User: The target is an SgcJ/EcaC family oxidoreductase from a Gemmatimonadales bacterium.

Target sequence: MQGGPEVKEFFERMTNDTMLNEAAWNAMDGGAFAAPFAAEADFVNIRGEHFRGRAAIAAGHAALFRTIYAGSTNRYNVEAVRLLRPEVALVSVHSRLEVPQGPFAGQHGARFSLILTEEAGRWEIAALHNTLEAVPGPPG

Starting minibinder: SKEEIEKRIKELKTFLKGLLDEYYEIKENGDMSDPKVAARLSSLRRLGFETAIEIMQLQQELDN

Predicted structure:
């Protein structure tokens, strides 16, 4: 990772706690999950659903936490951080989602990219695109 | 100079480690209902992101 292991540790831990808000997911709190996003952020989830804006991200995740992701836990690992511009960073994350019951019960790996932007001295998530890891299959 | 940039990076890494250590100490042991504690956590987060970004910017400058 650019900047070395200290920077990686900071982004991994702080991103899990404040930007990706691992604790908010694990508490099933859609509003807390969405808080680090920009007001007009774009969020694409692992099913390809698009949420535009912090309010939509909060409501969408609150709905998922009440339904298919009820009782689930998510754990994030920051794999890379690239500074694209002084005020724009690209962050690559791997997540492990454990769902205890329902049609998506089991463990799922996903990878997503974050675009972080600085706004008035504060960093926020401007965009997130999430991709579910596929089970390897025949070339095709 | 390259030496000045490398020295600054080392100083910032030490500072960042200190911010991270204090952040988690407060998260584990602090009174989250106290607004002064909440404000300190917010400050540590902001300073941490700023410090980490500065390290990356200096590293990029060093590599040019």

All structures and binding outcomes here come from prediction, not measurement.

Is the G48F+Q59T variant a stronger binder than the starting design, our first reference?

Expert: No, it is predicted to be weaker. In the reference, binder Gly48 only grazes target Phe10, and binder Gln59 grazes target Gly3. The variant has no reliable modelled placement, so its contacts are unknown. A phenyl ring may not fit where glycine sat, but the two changes cannot be separated.

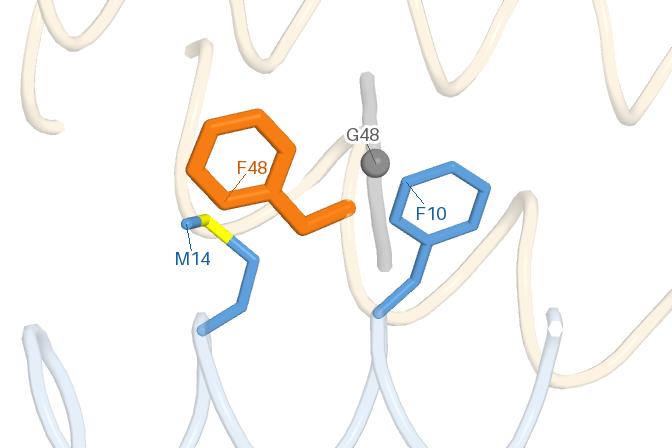
G48F near target Phe10 and Met14, with the old side chain in gray, the new one in orange and target residues in blue. Each close-up shows one of several predicted models, with close polar atoms joined by dashes; the description keeps to bonds found in a majority of the models.

User: Weaker or stronger: the binder with A52L+Q57K?

Expert: Weaker, by prediction. In the reference's second helix, Ala52 rests against target Phe10 and Phe11, while Gln57 lies on target Leu83 and hydrogen-bonds to the backbone of Pro86. This variant also cannot be placed with confidence. Leucine might crowd the aromatic rings, or lysine might be a poor substitute for glutamine.

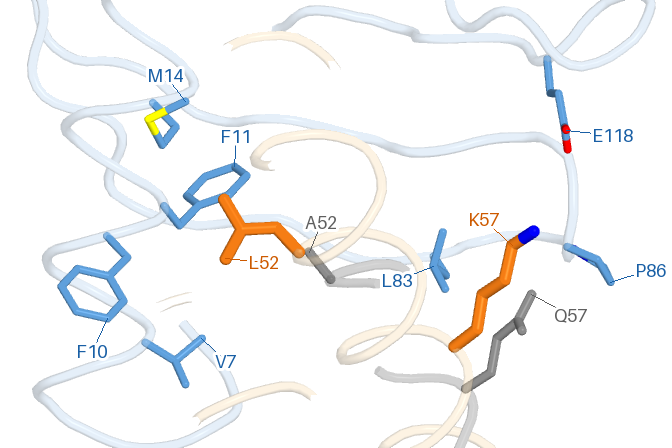
A52L+Q57K among target Phe10, Phe11, Leu83 and Pro86.

User: Would the Y24F variant bind the target more weakly than the reference, or more strongly?

Expert: More strongly, the prediction says. Tyr24, in the binder's first helix, lies against target Arg13 and Asp17, hydrogen-bonding to the former's backbone and to the latter. Phenylalanine gives up those bonds but keeps the packing and adds target Met14, while binder Tyr23 picks up a hydrogen bond to Asp17. The ring seems to matter more here than the hydroxyl. This variant becomes the reference.

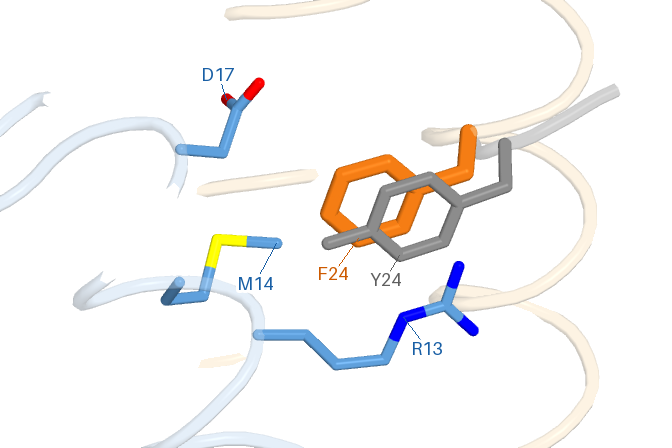
Y24F beside target Arg13, Met14 and Asp17.

User: Is S42E+M56I neutral as far as binding goes?

Expert: No, it is predicted to be highly beneficial. Binder Ser42 has no lasting contact, whereas Glu42 reaches target Arg122 and forms a salt bridge. Binder Ile56 keeps methionine's packing on target Gln2, Val7 and Leu83, but loses Phe11, Val81 and a backbone hydrogen bond with Gln2. Binder Arg45 also gains a hydrogen bond to the target's Trp123 backbone. The new charge pair is a plausible cause, though neither change is tested alone. Both carry forward into the new reference.

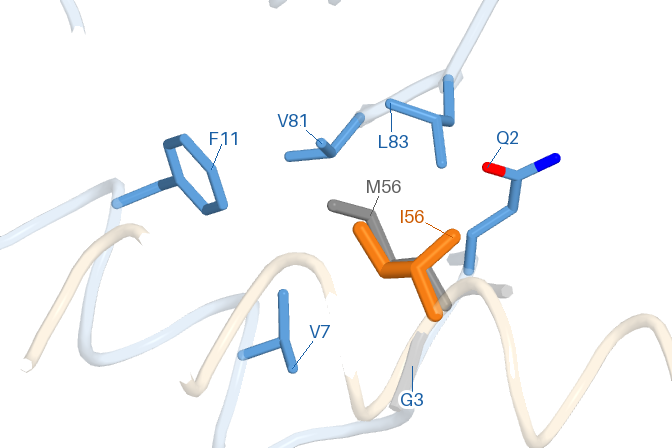
M56I among target Gln2, Val7, Phe11, Val81 and Leu83.

User: Claim: the L20G variant and the reference bind the target about equally. True or false?

Expert: False; the variant is predicted to bind far worse. Binder Leu20 nestles against target Glu9, Phe10 and Arg13, while glycine only brushes Arg13. Binder Ala52 loses its hold on Phe10 too, and a new salt bridge from binder Asp21 to Arg13 does not compensate. Glycine probably costs both nonpolar packing and helix stability.

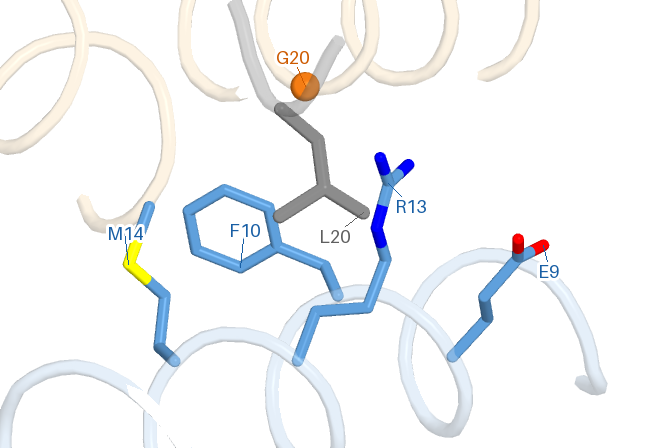
L20G facing target Glu9, Phe10 and Arg13.

User: Does E50K+I53W make a stronger binder than the reference?

Expert: No, a much weaker one in the prediction. Binder position 50 makes no consistent contact with either charge. Binder Ile53 sits on target Leu83 and Trp123, but tryptophan leaves both for Pro86. The hydrogen bonds from binder Arg45 and Arg46 to the target backbone disappear as well. The large ring may not fit, although the charge reversal could contribute.

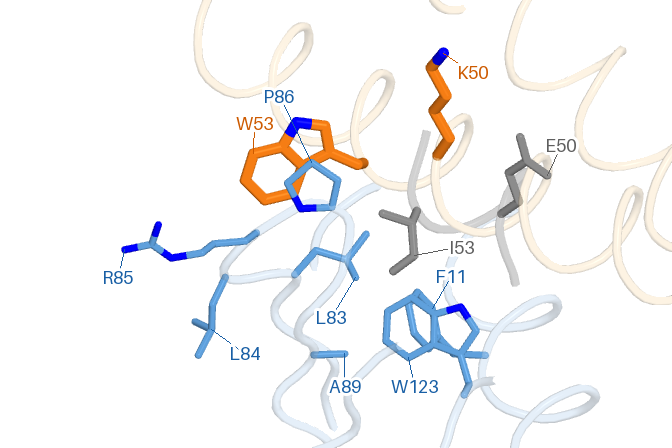
I53W+E50K with target Leu83, Pro86 and Trp123.

User: Weaker or stronger with L20E+R45I?

Expert: Far weaker, as modelled. Binder Glu20 keeps leucine's packing partners and adds a salt bridge to target Arg13, but it brings a negative charge close to target Glu9. Binder Ile45 still touches target Met14 and removes a positive charge near Arg122, yet it loses arginine's hydrogen bond to the Trp123 backbone. Either repulsion at position 20 or that missing bond could explain the drop.

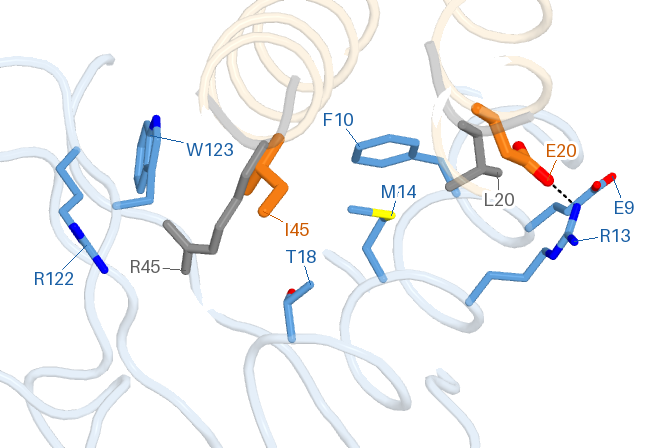
L20E+R45I with target Glu9, Phe10, Arg13, Met14, Arg122 and Trp123.

User: Would F24Q+E42D weaken binding or strengthen it?

Expert: It is predicted to weaken it greatly. Binder Gln24 hydrogen-bonds to target Arg13 but gives up the ring's packing on Arg13, Met14 and Asp17, and binder Tyr23 loses its bond to Asp17. The shorter binder Asp42 retains the salt bridge to target Arg122 without packing against it. Both changes shed contact surface, which suggests that polar partners alone are not enough.

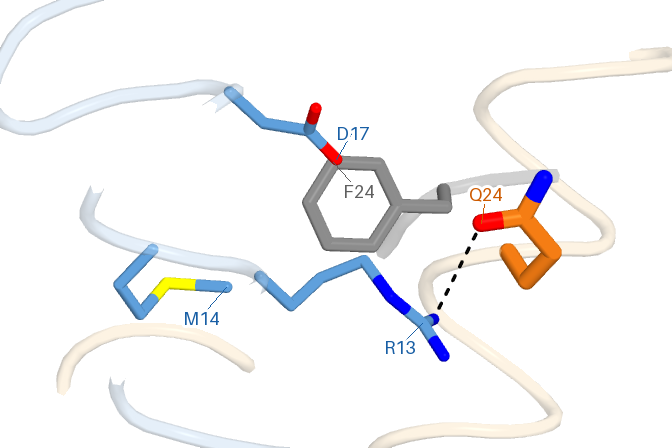
F24Q beside target Arg13, Met14 and Asp17.

User: Is K13L+K17L neutral for binding?

Expert: No, the prediction is that it is very detrimental. Binder Lys13 forms a salt bridge with target Glu6, and binder Lys17 forms one with target Glu9. Both leucines touch Glu6, but neither can pair with a charge. This acidic stretch of the target's helix appears to prefer positive partners, though the share of each lysine is unknown.

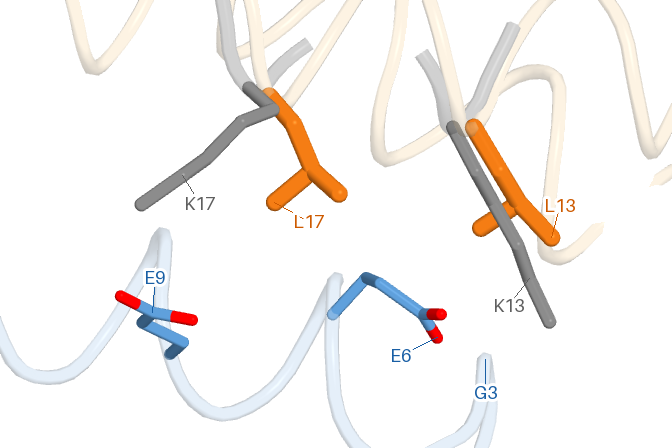
K13L+K17L opposite target Glu6 and Glu9.

User: True or false: the F24Y+G48P variant binds about as well as the reference.

Expert: False; its predicted binding is far worse. In the reference, binder Phe24 covers target Arg13, Met14 and Asp17, and binder Gly48 skims target Phe10. The variant yields no trustworthy arrangement to compare. Tyr24 was accommodated in the starting design, so suspicion falls mainly on proline, which tends to disrupt a helix. That remains an inference.

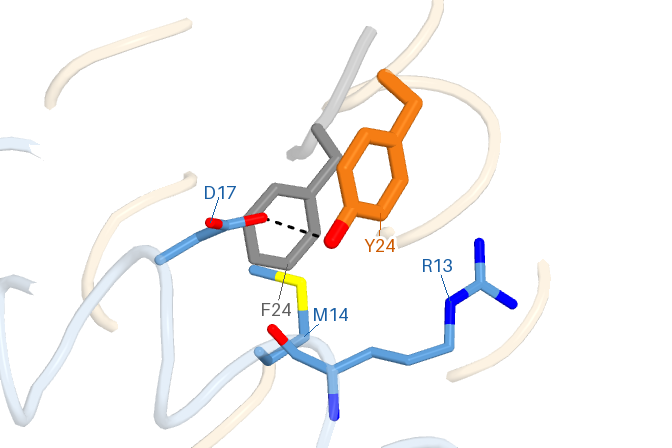
F24Y near target Arg13, Met14 and Asp17.

User: Is the L20G+Q60E variant a stronger binder than the reference?

Expert: No, it is computed to be far weaker. Binder Gly20 again replaces leucine's packing with only glancing contact, here on target Phe10 and Arg13. Binder Gln60 is barely in reach of target Gln2 and Leu83, while Glu60 hydrogen-bonds to Gln2. L20G alone already causes a large drop, and this bond near the binder's end evidently does not rescue it.

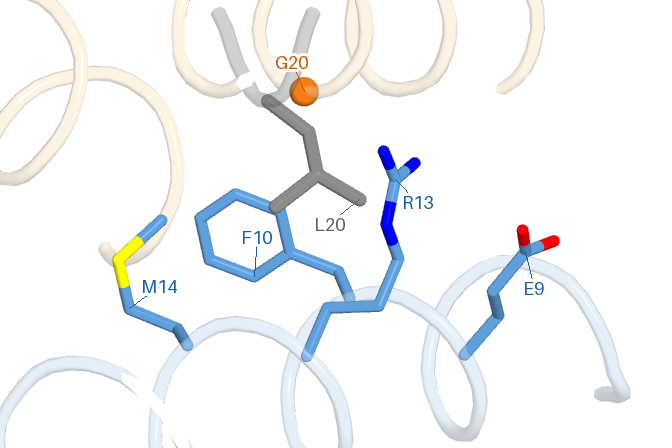
L20G with target Glu9, Phe10, Arg13 and Met14.

User: Weaker or stronger: the binder with I53W alone?

Expert: Much weaker, according to the prediction. Binder Trp53 stays on target Leu83 this time but loses isoleucine's contact with Trp123. Binder Gln57 comes off Leu83, Phe24 comes off target Met14, and Arg45 loses its bond to the Trp123 backbone. Tryptophan is thus harmful without E50K, probably because its bulk shifts the binder out of position.

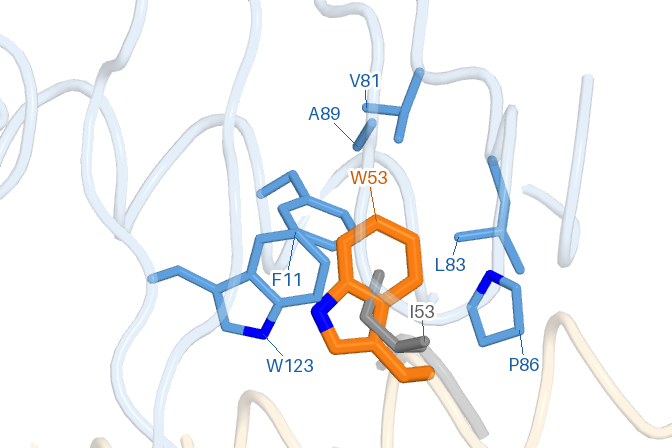
I53W near target Phe11, Leu83, Pro86 and Trp123.

User: Would the R45A+F49W variant bind more weakly than the reference, or more strongly?

Expert: Far more weakly, in the modelled complex. Binder Ala45 only skims target Phe10 and Met14, lacking arginine's packing on Met14 and its hydrogen bond to the Trp123 backbone. Binder Phe49 sits in a hydrophobic cluster of target Phe10, Phe11, Leu116 and Trp123; tryptophan keeps the aromatic partners but loses Leu116. The missing arginine, a poorer ring fit or both may be responsible.

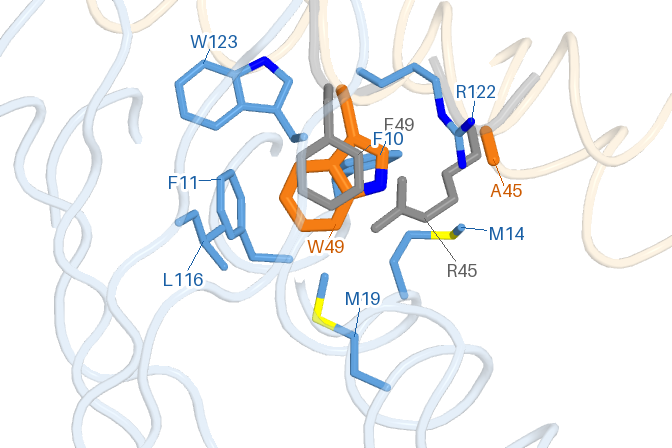
R45A+F49W among target Phe10, Phe11, Met14, Leu116 and Trp123.

User: Is L16G a neutral change for binding?

Expert: No, it is predicted to be severely detrimental. Binder Leu16 leans on target Phe10, and with glycine there the binder has no dependable modelled position. As at position 20, removing leucine probably uncovers hydrophobic surface and loosens the first helix.

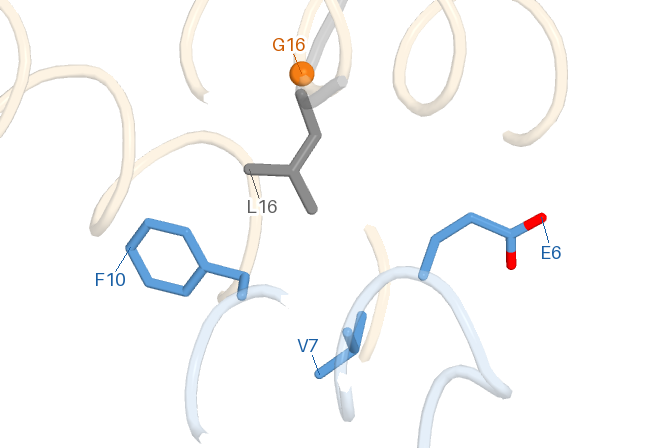
L16G, with the variant laid onto the reference's pose, near target Glu6, Val7 and Phe10.

User: Claim: the K13E+F24A variant and the reference bind about equally. True or false?

Expert: False; the variant is expected to bind much worse. Binder Glu13 still touches target Glu6, but a salt bridge becomes a meeting of like charges. Binder Ala24 only brushes target Arg13, abandoning Met14 and Asp17, and binder Lys27 loses its salt bridge to Asp17. Both changes look unfavorable, consistent with the earlier variants at these positions, but their effects cannot be apportioned.

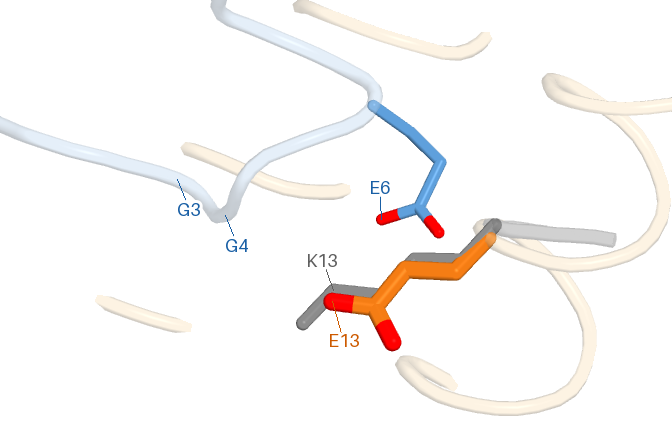
K13E near target Gly3, Gly4 and Glu6.

User: Is the R46N+I53V variant a stronger binder than the reference?

Expert: Yes, it is predicted to be stronger. Binder Arg46 hydrogen-bonds to the backbone of target Ala120 but puts a positive charge beside target Arg122. Neutral Asn46 keeps the packing on Arg122 and bonds to the Trp123 backbone instead. Binder Val53, slightly smaller than isoleucine, still touches target Leu83 and Trp123. Relief of repulsion is a reasonable explanation, though valine may contribute. Both changes are kept.

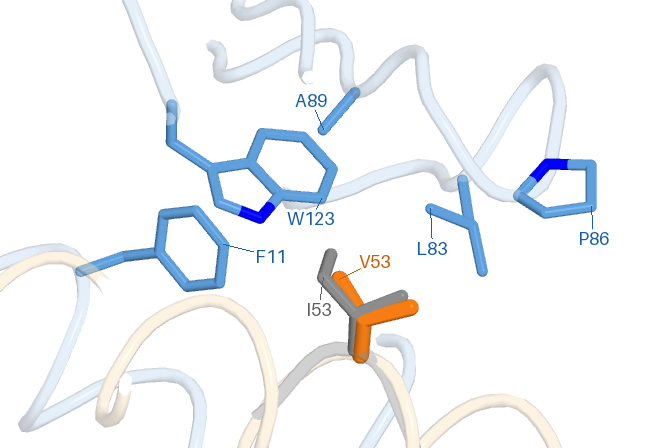
I53V near target Phe11, Leu83 and Trp123.

User: Which design is best overall?

Expert: That last variant, which carries Y24F+S42E+R46N+I53V+M56I. It has a confidently modelled interface and is predicted to bind far better than the starting design.

Final sequence: SKEEIEKRIKELKTFLKGLLDEYFEIKENGDMSDPKVAARLESLRNLGFETAVEIIQLQQELDN

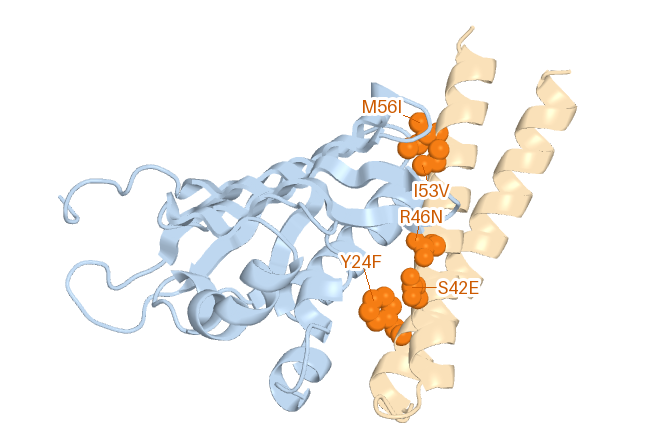
The whole final complex, with the target in pale blue, the binder in pale orange and side chains that differ from the start as orange spheres.

User: What does this target want from a binder?

Expert: The predictions favor a close-fitting hydrophobic center. Binder Leu16, Leu20, Phe49 and Ala52 gather around target Phe10, with Phe49 also reaching Phe11, Leu116 and Trp123. Compact aliphatic side chains at binder positions 53 and 56 suit target Leu83. Binder position 24 does best with phenylalanine, which spans target Arg13, Met14 and Asp17.

Around that center, they favor matched charges: binder Lys13 and Lys17 toward target Glu6 and Glu9, binder Tyr23 and Lys27 toward target Asp17, and binder Glu42 with a neutral Asn46 beside target Arg122. Binder Arg45 and Asn46 supply hydrogen bonds to the target's Trp123 backbone. These preferences rest on contacts and paired changes, so they are less certain.

The clearest things to avoid in the binder are glycine at 16 or 20 and tryptophan at 53, each predicted to be very damaging alone. Paired changes also argue against acids at 13 or 20, losing the ring at 24 or the arginine at 45, phenylalanine or proline at 48, and larger side chains at 49 or 52.